# A nanobody against a DUF3168 domain

The starting design was a nanobody that sat across the strands of a DUF3168 domain-containing protein from Lactobacillaceae and reached the loops beside them. Every structure and outcome here was computed, so binding was predicted, never measured.

Target sequence: MTSPMNMLLNSIRDSLKTGDIPVKSRLPDATVPEPFIVIGTHFDDDAPSGKNGYEVLTTDLQIDLFYSIDSRTALEETIYSVKAQIKHATPQITRVTSNTITDDSVGRDVYHVIFIVTAII

Starting nanobody: QVQLVESGGGLVQAGGSLRLSCAASGSIDSIVRSGWYRQAPGKQRELVAAILSGWLGGYADSVKGRFTISRDNAKNTVYLQMNSLKPGDTAVYYCNLIYLNNNEVYKYWGQGTQVTVSS

In silico complex, binder last:
Amino acid sequence: MTSPMNMLLNSIRDSLKTGDIPVKSRLPDATVPEPFIVIGTHFDDDAPSGKNGYEVLTTDLQIDLFYSIDSRTALEETIYSVKAQIKHATPQITRVTSNTITDDSVGRDVYHVIFIVTAII
Amino acid sequence: QVQLVESGGGLVQAGGSLRLSCAASGSIDSIVRSGWYRQAPGKQRELVAAILSGWLGGYADSVKGRFTISRDNAKNTVYLQMNSLKPGDTAVYYCNLIYLNNNEVYKYWGQGTQVTVSS
């Protein structure tokens, strides 16, 4: 029996695989060229339910896109497409937000887009 | 505002070990990524190891099998255990942190700690 979390992750992976960007389960070494997406990272235990006055019935998932520094326009089109693929992967997903930074974590300058996905599970 | 405190560097003989630590203090909702870079004199800064949100690790080829990155979430501290050190590992090591606070993303570089490996 597949857990609700694994079902959520599989839905997102399946949706993203319909696109052209490789999906990785770990941060790859510097030899792997962008673009690529990393899934299967840390889950926040979300905001404490007592602090916000609601039960812990949702989860946040971080998905990371690494993309070439060559074109901000191509990046923005890619962000739009990836966000849509995540948002529509399953009805359990209620919100997808993104933040973009320039970053050299993979041994070269790249765009790093951090998606935070909120889902009911 | 966040402060990073790097420690654990120094002089060590080849084959020896050191453990670097980078402790973050201040307002942090969650850590997106934490990692270590190094820069030797006359060379460009290079990635050594990184953790991407949680326990996913990535390493430079030159350190795989010798270095281990880890994180203590309770202390907001990232560690780099360096074993089997070689003279080629001599460099200034910098901690780099990407974190969220109030739905905003921040990047921070530590001030660096010197690691010197003698032959």
């Amino acid at each position: 029996m597949t857990s609700p979390m694994n079902m959520l992750l599989n839905s997102i992976r399946d949706s993203l695989k319909t696109g052209d960007i490789p999906v990785k389960s770990r941060l790859p070494d510097a030899t792997v060229p962008e673009p690529f997406i990393v899934i299967g990272t840390h889950f926040d235990d979300d905001a404490p339910s007592g602090k916000n006055g609601y039960e812990v019935l949702t989860t946040d998932l971080q998905i990371d896109l690494f993309y070439s520094i060559d074109s901000r326009t191509a990046l923005e089109e890619t962000i739009y497409s990836v966000k849509a693929q995540i948002k529509h992967a399953t009805p359990q997903i209620t919100r997808v937000t993104s933040n973009t930074i320039t970053d050299d974590s993979v041994g070269r300058d790249v765009y790093h887009v951090i998606f935070i996905v909120t889902a009911i599970i | 505002q966040v402060q990073l405190v790097e420690s654990g560097g120094g002089l060590v003989q080849a084959g020896g070990s050191l453990r670097l630590s980078c402790a973050a203090s201040g307002s942090i909702d969650s850590i997106v990524r934490s990692g270590w870079y190094r820069q030797a004199p006359g060379k460009q800064r290079e990635l050594v190891a990184a953790i991407l949100s949680g326990w996913l690790g990535g390493y430079a080829d030159s350190v795989k099998g010798r270095f281990t990155i880890s994180r203590d979430n309770a202390k907001n501290t990232v560690y780099l255990q360096m074993n089997s050190l070689k003279p080629g590992d001599t460099a200034v090591y910098y901690c780099n942190l990407i974190y969220l606070n109030n739905n905003e993303v921040y990047k921070y570089w530590g001030q660096g700690t010197q690691v010197t490996v003698s032959s």

Residues are numbered sequentially along each chain, not by an antibody scheme. In the binder's CDR2, L52 nestled among target L27, V38, D64 and F66. In CDR3, I98, L100 and V105 covered a largely hydrophobic patch that included target I101, I114 and I116. CDR1 supplied hydrogen bonds, from the V32 backbone to target Q62 and from R33 to target S105.

Each design made replacements in the nanobody and was compared with the baseline, the best design up to that point.

## Where the CDR loops met the strands

R33H with I98T came out far behind in the prediction. Binder R33 had bonded to target S105, and I98 had rested on target I101 and D103, but the variant could not be placed reliably. Histidine's shorter reach or threonine's polarity may have been responsible.

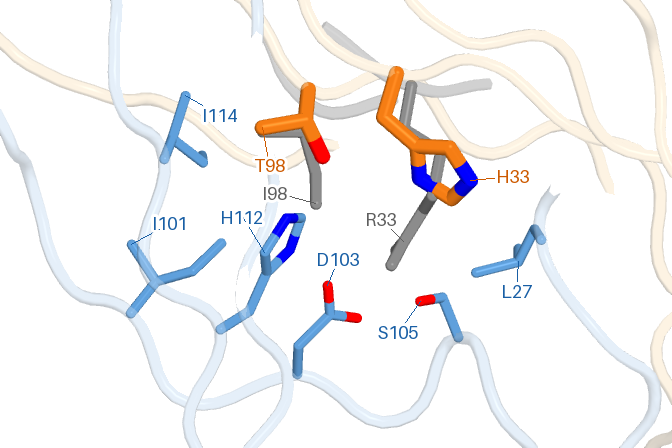
R33H and I98T near target D103, S105 and I101, with old side chains gray, new ones orange and target residues blue. Each close-up shows one of several predicted models, with close polar atoms joined by dashes; a bond that most other predictions lack is treated as absent in the text.

Pairing S53Q with I98F also left the design far behind. Binder S53 had lain against target Q62, and I98 against target I101. Both replacements added bulk, so crowding was plausible, though no dependable pose emerged to show it.

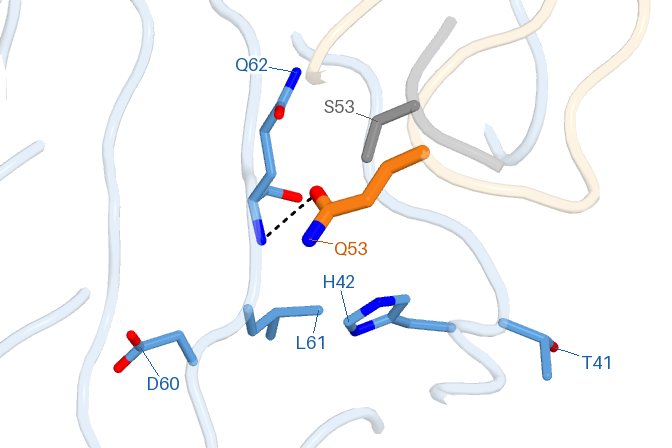
S53Q beside target T41 and Q62.

R33A and K107L together fell far behind the baseline. Neither new side chain could donate a hydrogen bond, as R33 had to target S105 and K107 had to the target's T102 backbone. Losing those polar anchors may explain why the modelled complex became uncertain.

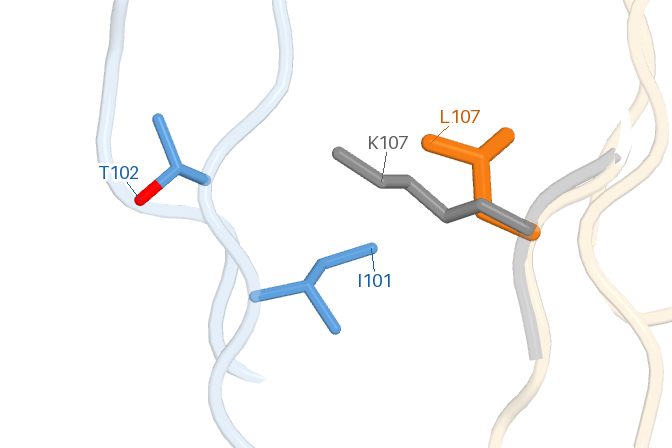
K107L near target I101 and T102, with the variant laid onto the earlier pose.

The design carrying L52G and G54L came out far behind. Glycine removed the leucine seated among target L27, V38, D64 and F66, while a new leucine appeared where the binder had made no lasting contact. No convincing pose resulted, and either an emptied pocket or a stiffened loop could have been the cause.

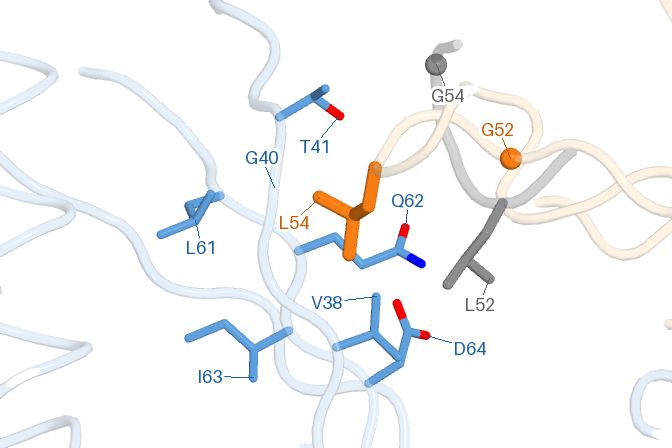
L52G and G54L near target V38, G40 and D64.

With S53Q and I98L, the prediction came out about level, and the baseline stayed. Binder Q53 hydrogen-bonded to target D64 and the backbone of target V38, G40 and Q62, while L98 kept target I101 but lost D103. Extra hydrogen bonds need not pay, since polar groups must shed water to form them. Because glutamine was tolerated here, phenylalanine at 98 became the likelier culprit in the earlier pairing.

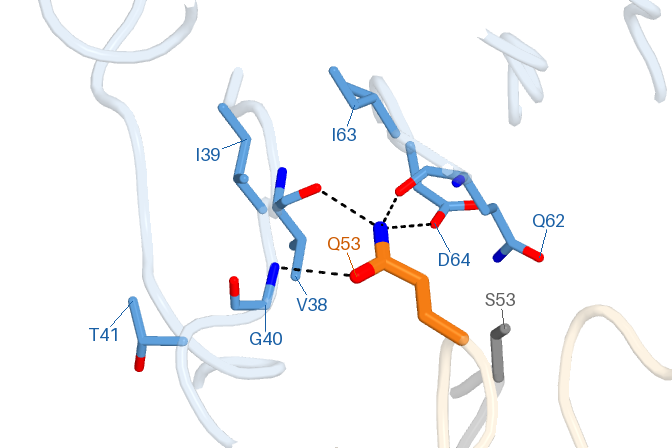
S53Q among target V38, G40, Q62 and D64.

R33Q plus L52I finished behind. Binder Q33 still bonded to target S105 but no longer lay against it, and I52, branching closer to its backbone than leucine, lost target V38. Binder K107 gained a salt bridge to target D104, but Y37 let go of that aspartate and K64 lost its bridge to target D29. Either replacement could have loosened the fit.

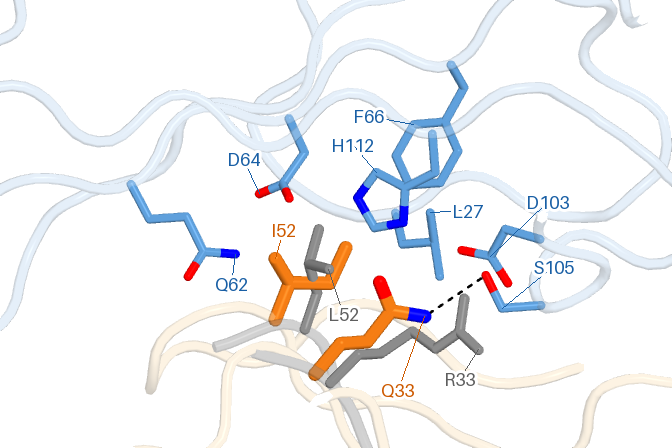
L52I and R33Q near target L27, F66 and S105.

## The margins of the hydrophobic patches

Combining V32F with L56E put the design far behind. Binder V32 had sat against target I114, and L56 against target R26. Glutamate might have paired with that arginine, while phenylalanine might have been too large for valine's place, but no trustworthy pose was available to test either idea.

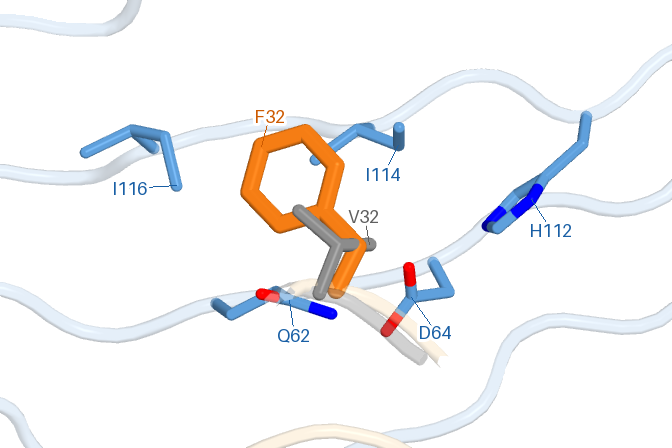
V32F near target Q62 and I114, with the variant laid onto the earlier pose.

G57L with L100A came out far behind as well. Binder G57 had only grazed target L27, whereas L100 had covered target I116. The variant's placement was unresolved, leaving both added bulk in CDR2 and lost hydrophobic cover in CDR3 as possible reasons.

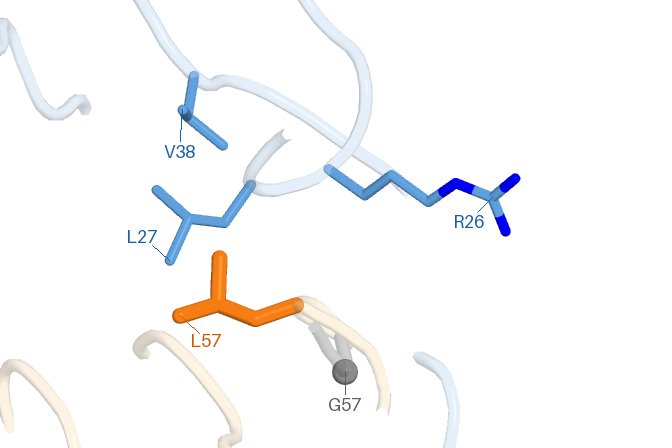
G57L beside target R26, L27 and V38.

G58A alone ended roughly even with the baseline and was not kept. The added methyl group turned a glancing contact with target L27 into real packing, apparently too little to matter.

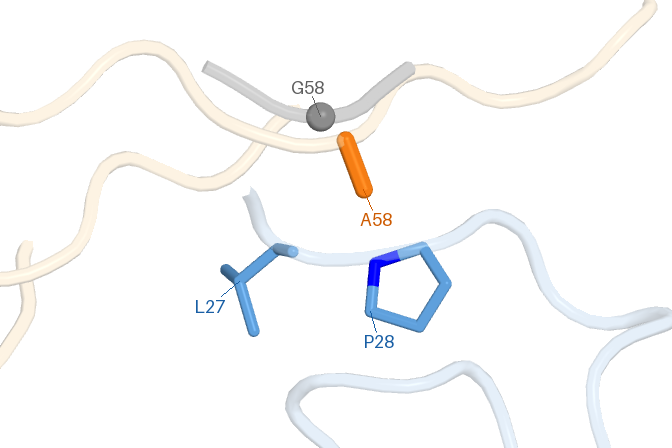
G58A beside target L27 and P28.

For I98L with L100I, the prediction fell behind. The original residues had met target I101, D103 and I116, and their isomers gave no reliable pose. Since L98 had been tolerated alongside Q53, suspicion leaned toward I100, suggesting that shape mattered as well as hydrophobicity.

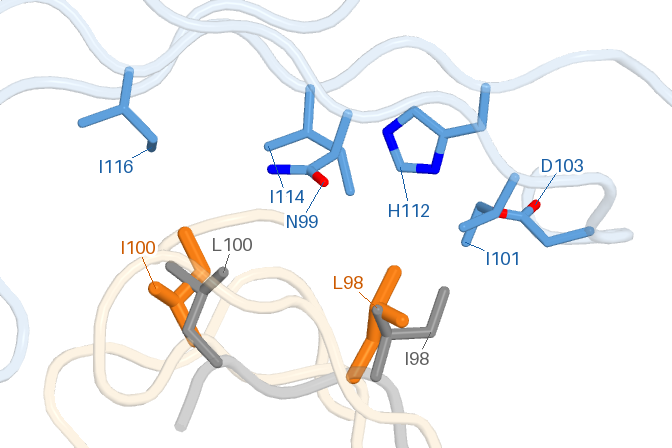
I98L and L100I facing target I101, I114 and I116.

## CDR2 along the target's edge

W55Y and L56A came out ahead, and this design became the baseline. Binder W55 had found no stable partner, but Y55 settled against target F43. A56 still touched target R26, and V32 gained packing against target Q62. Smaller side chains may have let the loop sit more comfortably, although the credit could not be divided.

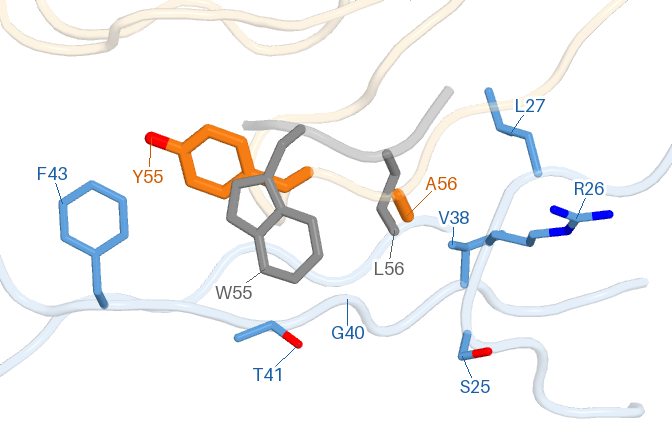
W55Y and L56A near target F43 and R26.

On that background, S53G moved ahead and was carried forward. Serine's contact with target Q62 gave way to a hydrogen bond between the backbones of binder G53 and target T41. The backbones of binder A56 and G58 also bonded to target R26 and L27, respectively. Y55 shifted from target F43 to G40, and side-chain packing by A56 and framework L47 was lost. Glycine's flexibility probably allowed CDR2 to lie with its main chain against the target.

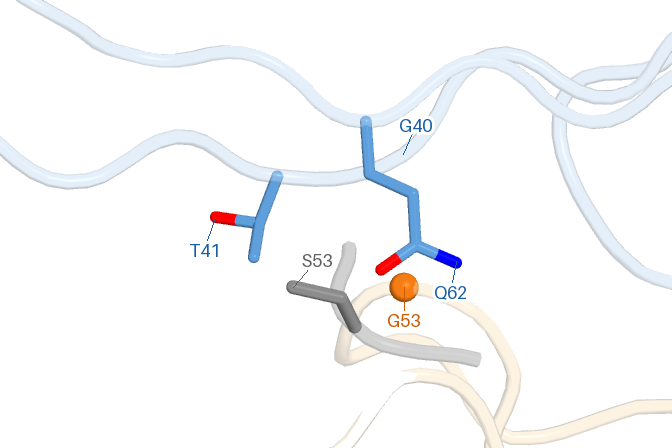
S53G beside target G40, T41 and Q62.

R33K dropped far behind this baseline. Binder R33 had by then formed a salt bridge with target D103, which lysine preserved while adding a hydrogen bond to target S105. Yet the backbone bonds from binder G53, A56 and G58 all vanished. Charge alone evidently did not suffice, and arginine's longer, flat-ended side chain may have helped position the whole binder.

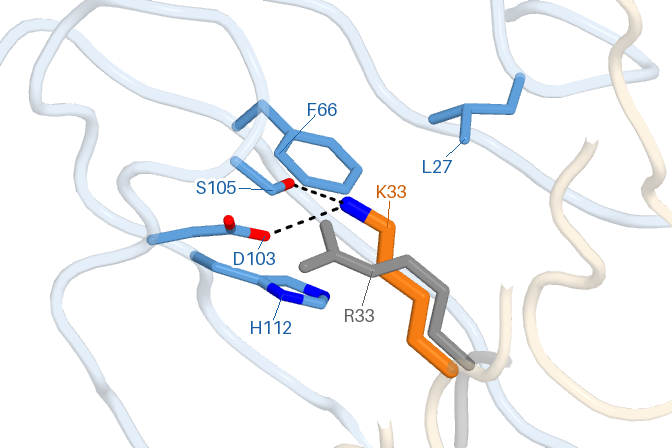
R33K near target D103 and S105.

G58D together with Y59S came out far behind. Binder D58 made a salt bridge to target R26 in place of glycine's backbone bond to target L27, and S59 lost tyrosine's faint contact with target D29. The G53 and A56 backbone bonds and the K64 salt bridge also disappeared. The new charge pair seemed poor compensation for an unseated loop.

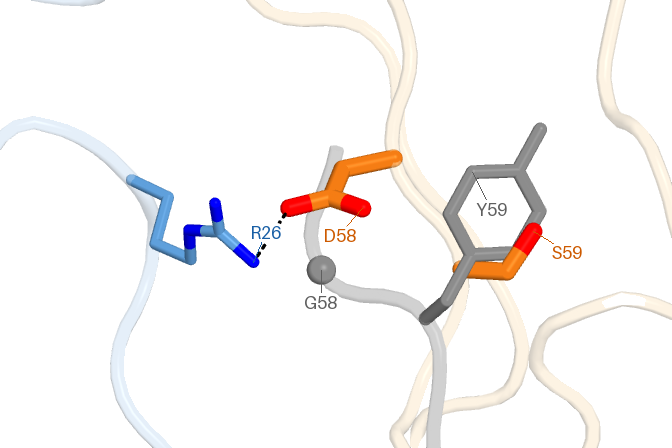
G58D and Y59S with target R26, the old binder laid onto the new pose.

The prediction placed G53K with G58H far behind. Both glycines had bonded backbone to backbone, with target T41 and L27. Large side chains may have obstructed that close approach, although the variant's pose was too uncertain to tell.

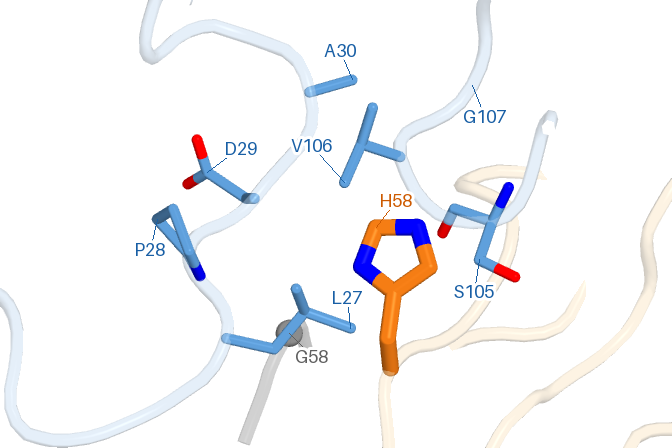
G58H near target L27, P28 and D29.

## CDR3 and the neighbouring loops

G54S with K107N came out far behind. The shorter N107 lost lysine's bond to the target's T102 backbone, while S54 merely brushed target H42 and F43, where glycine had brushed T41. Binder G57 gained a backbone bond to target L27, but G53 and A56 lost theirs. Both loops were disturbed, so neither replacement could be singled out.

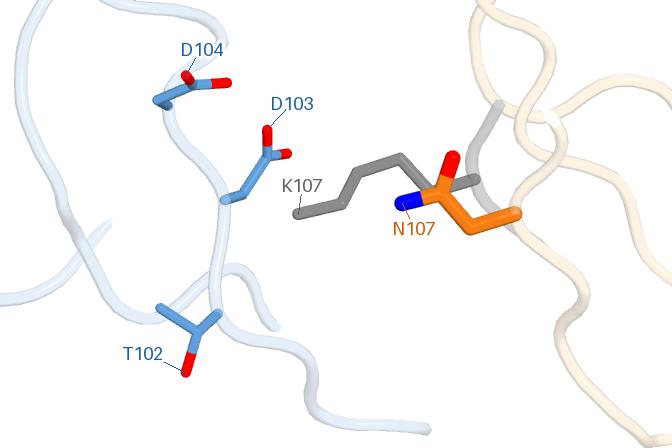
K107N beside target T102, D103 and D104.

S30R and L100F came out ahead and were kept. Binder S30 had lacked a steady partner, whereas R30 lay against target I116. F100 extended leucine's contact with I116 to target N99 and I114, though V32 lost its packing against target Q62. The ring and the long arginine plausibly buried more of this patch, but were only tried together.

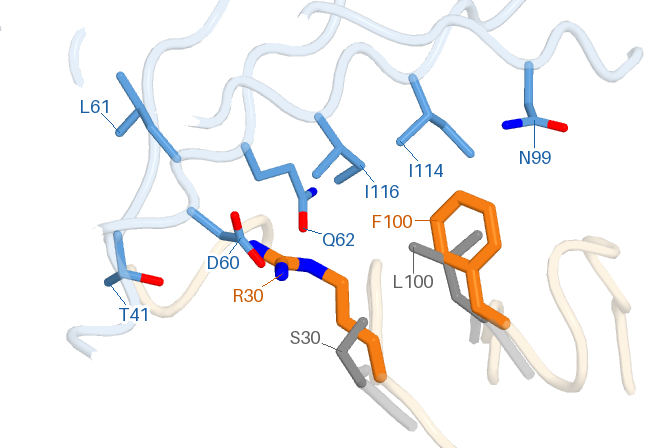
S30R and L100F around target N99, I114 and I116.

## What the target wants

The best design carried S30R, S53G, W55Y, L56A and L100F. It came out far ahead of the start in the prediction, with a confidently modelled interface.

Final nanobody: QVQLVESGGGLVQAGGSLRLSCAASGSIDRIVRSGWYRQAPGKQRELVAAILGGYAGGYADSVKGRFTISRDNAKNTVYLQMNSLKPGDTAVYYCNLIYFNNNEVYKYWGQGTQVTVSS

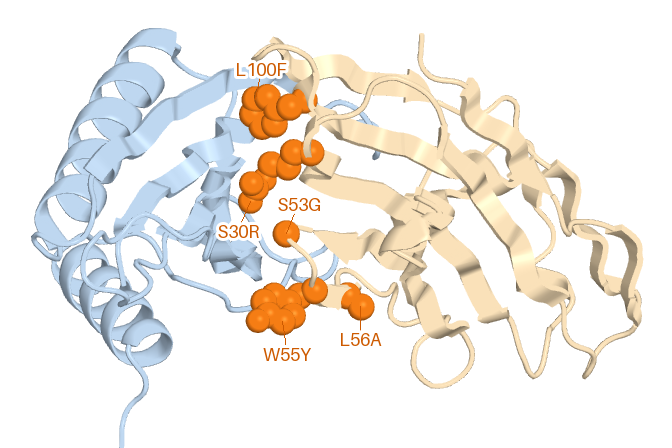
The final complex, with the target pale blue, the binder pale orange and the replaced side chains as orange spheres.

The predictions favored hydrophobic cover over target I101, I114 and I116, supplied by binder V32, I98, F100 and V105, with R30 alongside. Binder L52 filled the site between target L27, V38, D64 and F66. The rest of CDR2 did best compact and flexible, with glycines at 53 and 58 and alanine at 56 offering backbone to target T41, L27 and R26, and Y55 lying alongside. Long basic side chains provided the polar anchors: binder R33 to target D103, K107 to the target's T102 backbone, and K64 to target D29.

The predictions argued against replacing R33, even with lysine. With less certainty, because the replacements came in pairs, they also disfavored altering L52 or K107, shrinking position 100, and enlarging V32, I98 or the CDR2 glycines. New side-chain contacts did not make up for losing CDR2's backbone bonds to the target.